Mutating a nanobody against a yeast glutaredoxin domain

A proline, set between a cysteine and an aspartate in the first turn of a helix, lay at the center of this site, with two loop tryptophans nearby. The target was a glutaredoxin domain-containing protein from Saccharomycetales, and the binder was a nanobody.

Target sequence: MSKEYIERAQGLINRHPYLMLSKSWCPDCHYTYEIWNQYNVKEKVHIIELDKFEDQNEADELEKAFTEIAGRKWVPTIFFNGKILGTEEDLKAWTKEGKLTEIFKDSNLIN

Starting nanobody: QVQLQESGGGLVQAGGSLRLSCAASGNIFSLNSMGWYRQAPGKEREFVAAISRDGRTIYADSVKGRFTISRDNAKNTVYLQMNSLKPEDTAVYYCASASQGYWGQGTQVTVSS

Folding the sequences together gives this model.
Amino acid sequence: MSKEYIERAQGLINRHPYLMLSKSWCPDCHYTYEIWNQYNVKEKVHIIELDKFEDQNEADELEKAFTEIAGRKWVPTIFFNGKILGTEEDLKAWTKEGKLTEIFKDSNLIN
Amino acid sequence: QVQLQESGGGLVQAGGSLRLSCAASGNIFSLNSMGWYRQAPGKEREFVAAISRDGRTIYADSVKGRFTISRDNAKNTVYLQMNSLKPEDTAVYYCASASQGYWGQGTQVTVSS
């Protein structure tokens, strides 16, 4: 267990109202980018692209930390207001159910 | 936890075709996006293609139009169809789980002129 990286990951989750753990080449992450663009909110979301880190050992340790916090090793993993929201699977489900806009409003991501 | 095994590599003439397979085993319930990377001698590993569970794809510019990634979720297998192969496609090709960072051991593809 890397206490330093757990604290860094939790710090990122707490500092950024809308945080997305991502890899730039992941198709599910790109689905999520399309959602941010559709709602015109991409600039509000702090996106961490793990594959773009100069130090890939650091990226691996940070990914392990996010895995511990989220309970699942997954990209994309999305945090709203200090709490896990879900993944692209949840966004798809909420879109199909007609709930996504309401969830974004309730989270203050949109008006 | 998840093991990825590539197959289908080999020697092929320029202009030819090859189909790579990547079989996943182990705790595969949580697998989502799968992809291919390649590494030529003396070069950094580079992204080739990826496919999500529901079939969405992304390709490196250098392979668009020539390579096709597909998957069979029932078999937990991902395929890379490589057409119009060029000598610069020569590399070790690695299968990977994009979401979870699992890697195979690689399969050699050699394209002769």

All structures and binding changes here came from a prediction model, and none was measured. Residues are numbered sequentially along each chain, without an antibody scheme. Each step mutated the template, meaning the best design so far, and was compared with it.

The first step, A50V, changed a CDR2 alanine that rested against the target's Trp25 and Pro27. The model suggested lower affinity than before, and the starting design remained the template. The variant could not be placed reliably on the target, perhaps because valine's two extra methyl groups had no room between those rings.

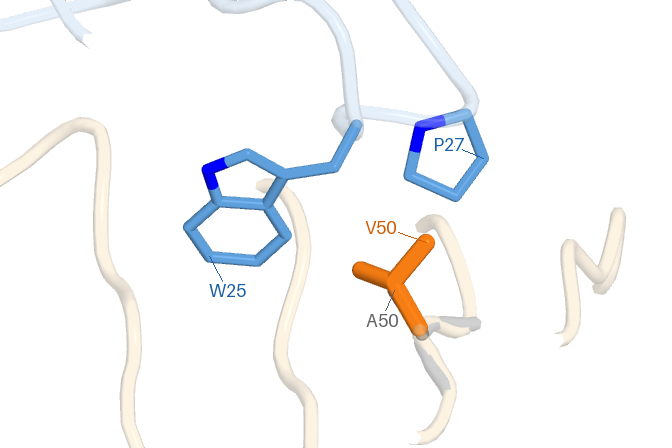
A50V laid onto the earlier pose beside target Trp25 and Pro27, with the old side chain gray, the new one orange and target residues blue. Here and below, any dashes link polar atoms that lie close in one sampled model; only those that persist from model to model count as bonds in the text.

S33L replaced a CDR1 serine that touched the target's Pro27 and hydrogen-bonded to its Asp28. The computed call on binding was unfavorable, and the serine stayed. No dependable pose emerged. Leucine cannot make that hydrogen bond, and it may also have been too bulky so near the proline.

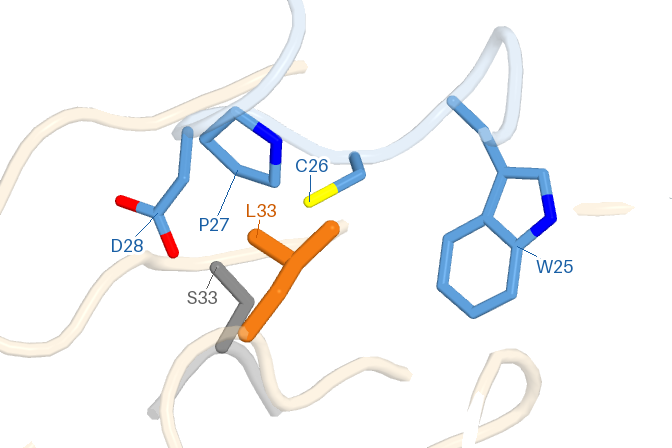
S33L laid onto the earlier pose, with target Trp25, Cys26, Pro27 and Asp28.

S52N altered a CDR2 serine that also lay against the target's Pro27. Its predicted effect was unfavorable for binding, so it was dropped. The model again settled on no clear arrangement, which suggested that even a modestly larger side chain fitted poorly here.

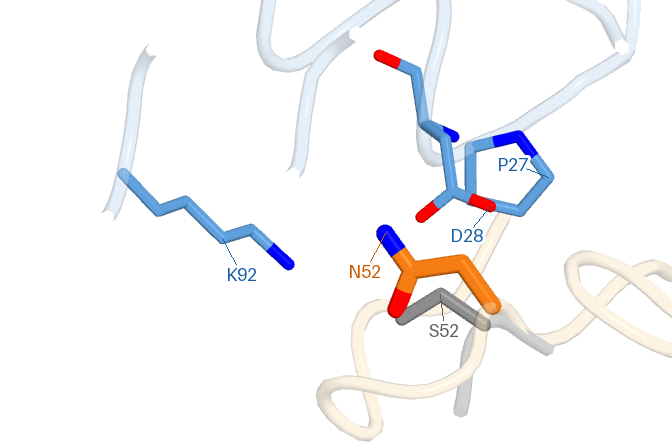
S52N laid onto the earlier pose, near target Pro27, Asp28 and Lys92.

S99H changed a CDR3 serine whose only partner was the target's Trp74. With it, the binder was predicted to grip the target better, and this variant became the template. The histidine packed against the target's Asp28, Trp74 and Val75, and hydrogen-bonded to both Asp28 and the Val75 backbone. It probably helped by reaching polar partners that serine had left unused. The binder's Ile58 also gained contact with target Trp25.

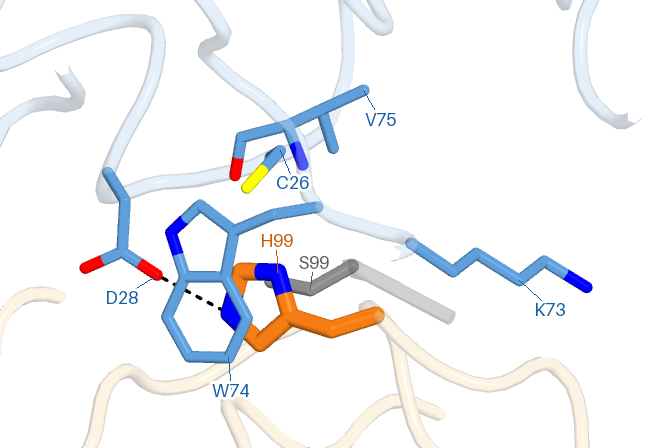
S99H among target Cys26, Asp28, Lys73, Trp74 and Val75.

H99N then exchanged that histidine, which linked the target's Asp28 to its Trp74 and Val75, for asparagine. According to the model, this likely enhanced binding, and it was carried forward. Asparagine kept both hydrogen bonds and the Trp74 contact, and added a backbone-to-backbone hydrogen bond with Val75. The smaller side chain may have let the two main chains approach more closely. Among other shifts, the binder's Leu31 met target Trp74, while its Arg56 left target Tyr31 and its Ile58 left target Trp25.

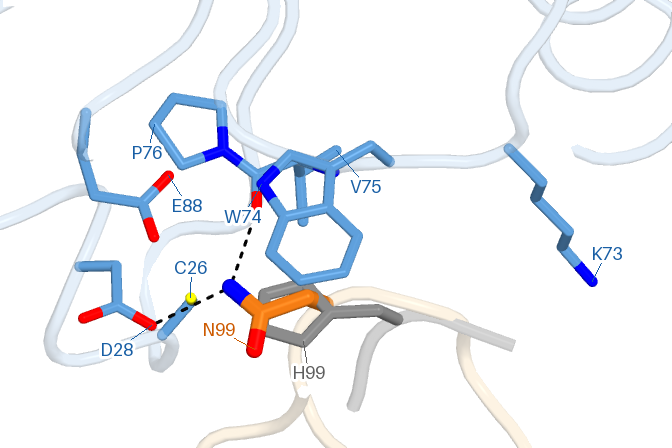
H99N with target Cys26, Asp28, Lys73, Trp74, Val75, Pro76 and Glu88.

R56S removed a CDR2 arginine that by then formed a salt bridge with the target's Glu34. The modelled interaction was weaker than the template's, and the arginine was retained. Serine made no lasting contact, and losing the charge pair was the likeliest cause. The binder's Leu31 also lost target Trp74, and its Tyr37 lost a hydrogen bond to target Trp25.

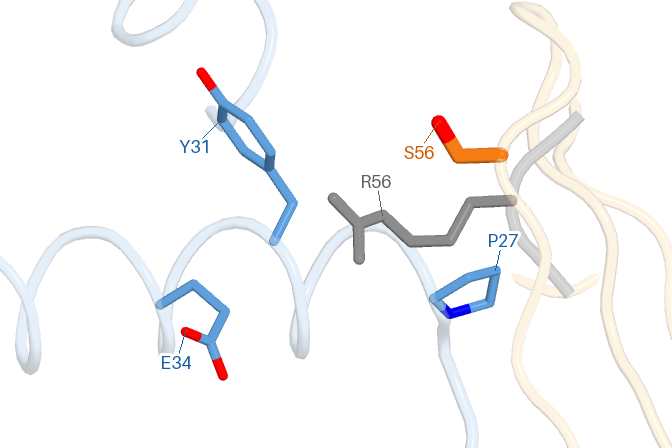
R56S near target Pro27, Tyr31 and Glu34.

D54G took away a CDR2 aspartate that only grazed the target's Lys92 in this template. The model left affinity about where it was, and the template did not change. Glycine had no steady partner, so the aspartate's marginal contact had apparently contributed little.

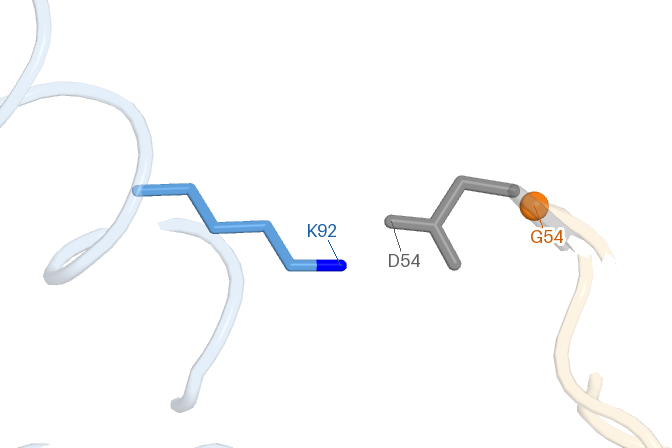
D54G beside target Lys92.

N99F replaced the CDR3 asparagine that hydrogen-bonded to the target's Asp28 and Val75 and touched its Trp74. The prediction for binding was strongly unfavorable, and the mutation was set aside. No reliable pose was found. Phenylalanine is larger than the histidine accepted earlier and has no polar side-chain atoms, so it probably crowded the spot while leaving its polar groups unpaired.

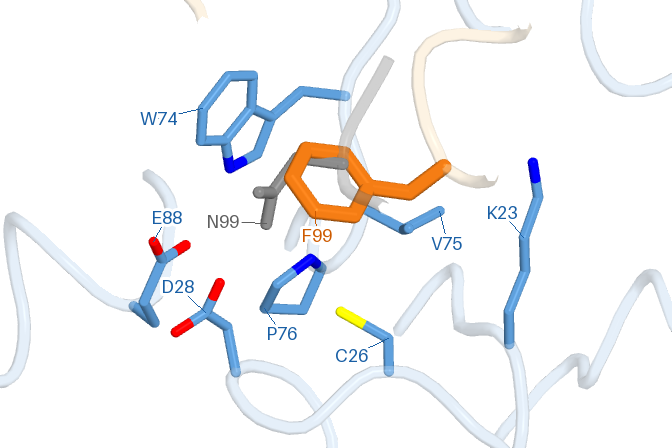
N99F laid onto the earlier pose, among target Lys23, Cys26, Asp28, Trp74, Val75, Pro76 and Glu88.

Q100K changed the next CDR3 residue, a glutamine with a backbone hydrogen bond to the target's Lys73 and contact with its Trp74. The expected effect on binding was unfavorable, so glutamine stayed. The new lysine hardly reached Lys73, possibly because the two positive charges repelled. The binder's Asn32 gained contacts with target Asp28 and Trp74, but its Leu31 lost Trp74 and its Asn99 lost the backbone-to-backbone bond with target Val75.

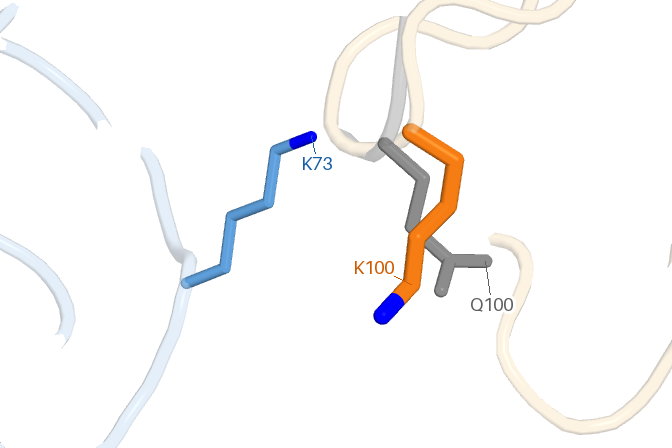
Q100K beside target Lys73, with the old binder laid onto the new pose.

S33A+R53K+A98I mutated all three CDRs at once. The binder's Ser33 had contacted target Pro27 and Asp28, its Arg53 had paired with target Glu89, and its Ala98 had touched target Trp25 and Cys26. The resulting binder was predicted to hold the target better and became the template. Ala33 kept Pro27 without the hydrogen bond to Asp28, Lys53 kept the salt bridge, and Ile98 packed on Cys26 alone. Target Trp25 regained the binder's Ile58 but lost its Tyr37. No single mutation could be credited, though the serine's hydrogen bond was evidently dispensable in this combination.

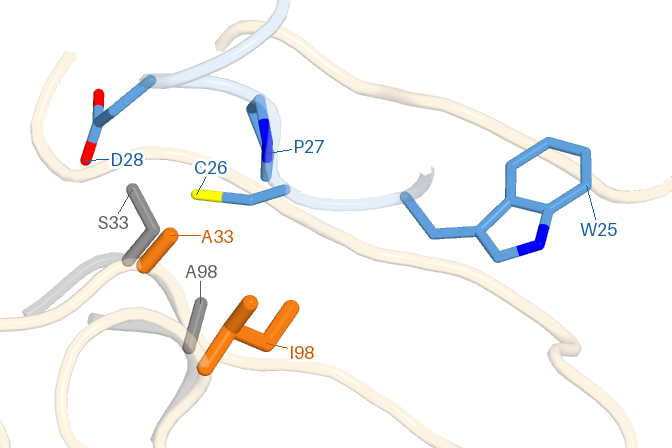
A98I and S33A with target Trp25, Cys26, Pro27 and Asp28.

Q100N shortened the CDR3 glutamine that bonded through the backbone to the target's Lys73 and lay against its Trp74. From what the model said, binding likely improved, and the mutation was kept. Asparagine made the same two contacts, while the binder's Asn32 picked up Trp74. A shorter neutral amide may have let the neighboring loop settle onto the tryptophan.

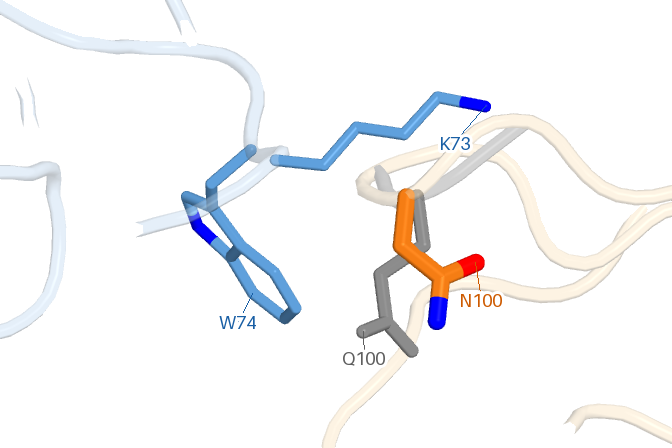
Q100N beside target Lys73 and Trp74.

L31P+A33R+N99Y changed a CDR1 leucine that skimmed the target's Trp74, the CDR1 alanine on target Pro27, and the CDR3 asparagine bonded to target Asp28 and Val75. The computed interaction was far weaker than the template's, and none of the three was kept. The complex had no trustworthy pose. Large residues at binder positions 33 and 99 had already fared poorly, and proline could have distorted CDR1, but these effects could not be separated.

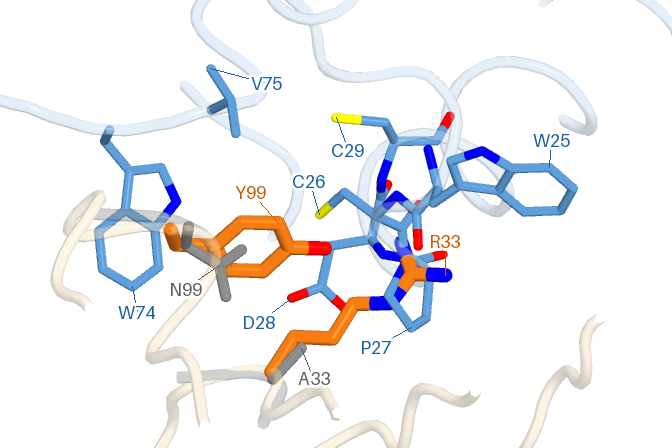
N99Y and A33R laid onto the earlier pose, with target Trp25, Cys26, Pro27, Asp28, Cys29, Trp74 and Val75.

N32L replaced a CDR1 asparagine that leaned on the target's Trp74. The model pointed to higher affinity than before, and the variant took over as the template. Leucine packed on the same tryptophan, while the binder's Asn100 lost its contact with that ring. A nonpolar side chain plausibly suited the indole face better, since it is cheaper to strip of water than an amide.

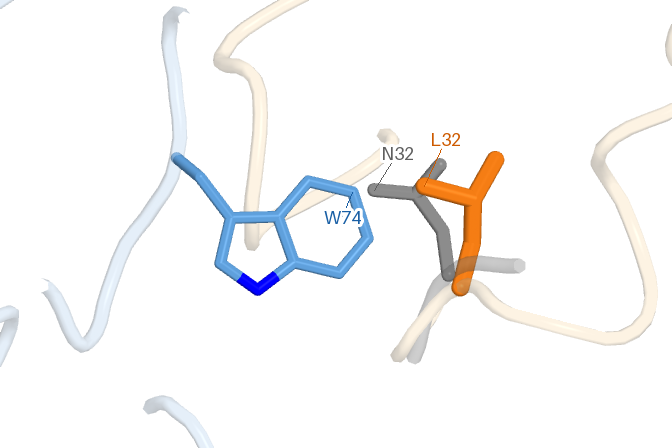
N32L against target Trp74.

N100F changed the CDR3 asparagine whose remaining contact was a backbone hydrogen bond to the target's Lys73. The modelled verdict on binding was strongly unfavorable, and asparagine stayed. Phenylalanine preserved that bond and added packing on target Lys73 and Trp74, so the contacts did not explain the result.

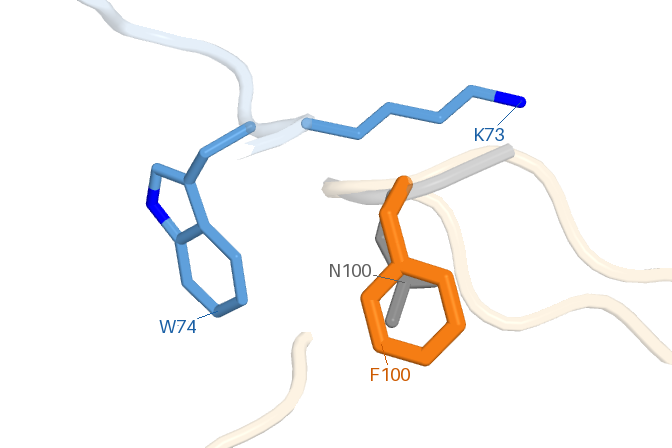
N100F beside target Lys73 and Trp74.

N100E put an acid in place of the same asparagine, next to the target's Lys73. Its predicted effect on binding was also strongly unfavorable, and it was discarded. Although a salt bridge with the lysine might have seemed available, no convincing pose appeared. With lysine and phenylalanine also faring poorly, the position seemed to prefer a neutral amide to either charge or a ring.

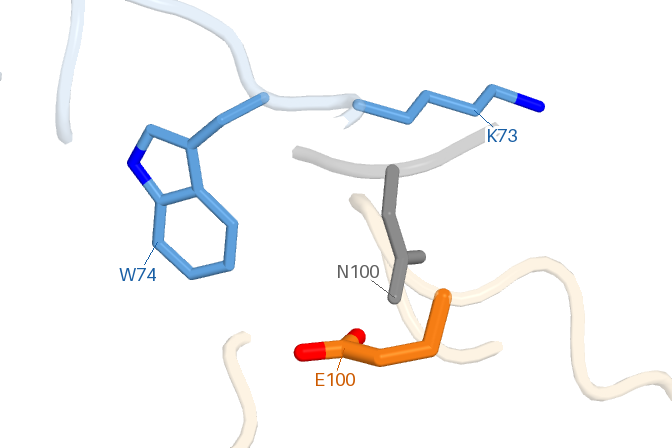
N100E beside target Lys73 and Trp74.

I98T changed the CDR3 isoleucine that packed on the target's Cys26 and made a backbone hydrogen bond to its Lys23. With threonine, the binder was expected to grip much less well, so isoleucine was retained. Threonine touched target Trp25 and Cys26 but lacked the Lys23 bond, and the binder's Tyr37 replaced its Ile58 against Trp25. The lost bond and a hydroxyl in largely nonpolar surroundings may both have counted.

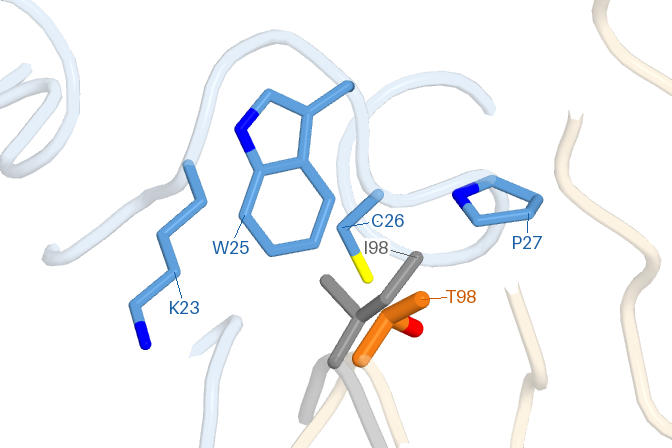
I98T with target Lys23, Trp25, Cys26 and Pro27.

N99K returned to the CDR3 asparagine bridging the target's Asp28 and Val75. The model indicated that binding likely diminished greatly, and the template stood. The variant could not be positioned with confidence. Lysine could in principle pair with Asp28, but it was probably too long to reproduce the close hydrogen bonds of asparagine or histidine.

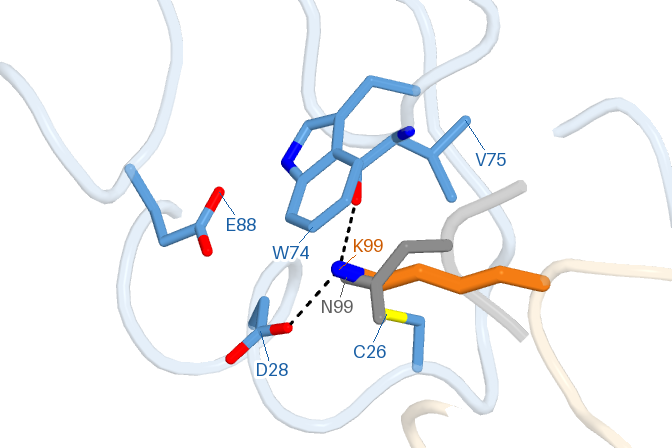
N99K among target Cys26, Asp28, Trp74, Val75 and Glu88.

L31I swapped the CDR1 leucine at the edge of the target's Trp74 for its isomer. Predicted binding fell far below that of the template, and leucine stayed. The model offered no firm pose. So light a contact did not account for this, although branching next to the backbone might have altered the loop's shape.

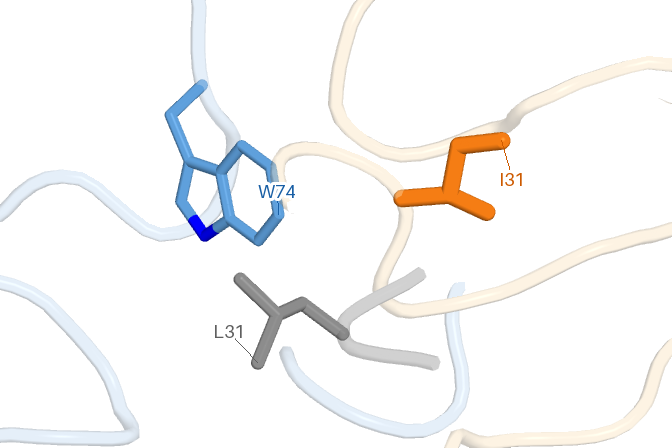
L31I laid onto the earlier pose, beside target Trp74.

S52D revisited the CDR2 serine on the target's Pro27. The model suggested lower affinity than before, and the mutation was not adopted. Aspartate still touched the proline but brought its negative charge close to target Asp28. Repulsion probably contributed, yet neutral asparagine had also been unfavorable here, so size may have mattered as well.

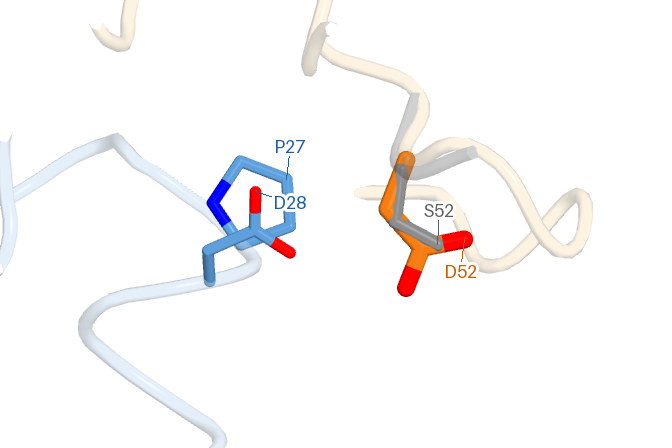
S52D beside target Pro27 and Asp28.

The best design overall was the template reached with N32L, which differed from the start by N32L+S33A+R53K+A98I+S99N+Q100N. It was predicted to bind far better than the starting nanobody, with a confidently modelled interface.

Final nanobody: QVQLQESGGGLVQAGGSLRLSCAASGNIFSLLAMGWYRQAPGKEREFVAAISKDGRTIYADSVKGRFTISRDNAKNTVYLQMNSLKPEDTAVYYCASINNGYWGQGTQVTVSS

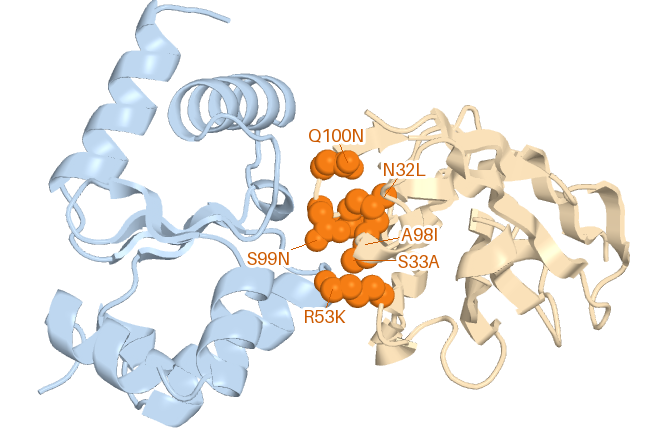
The whole final complex, with the target pale blue, the binder pale orange and the side chains that differ from the start as orange spheres.

The predictions favored a close fit around the target's Pro27, lined by the binder's small Ala33, Ala50 and Ser52 and flanked by its Ile58. Nonpolar side chains covered the neighboring surfaces, with binder Leu32 on target Trp74, binder Ile98 on target Cys26, and binder Phe47 and Ile58 on target Trp25. In CDR3, position 99 did best with a compact hydrogen-bonding residue, asparagine above histidine, joining the target's Asp28 to its Val75 backbone. Position 100 did best with asparagine, and backbone hydrogen bonds from binder positions 98 and 100 reached target Lys23 and Lys73.

At the rim, the predictions favored keeping the binder's Arg56 opposite target Glu34. Its Lys53 paired with target Glu88 and Glu89 despite lying near Lys92, though that mutation was never tested alone. Its Asp54 paired with target Lys92 in the final model but had been replaceable earlier. The changes to avoid, by these predictions, were added bulk at binder positions 33, 50 and 52, an acid at 52 beside target Asp28, phenylalanine or lysine at 99, a charge or phenylalanine at 100, threonine at 98, and isoleucine in place of Leu31.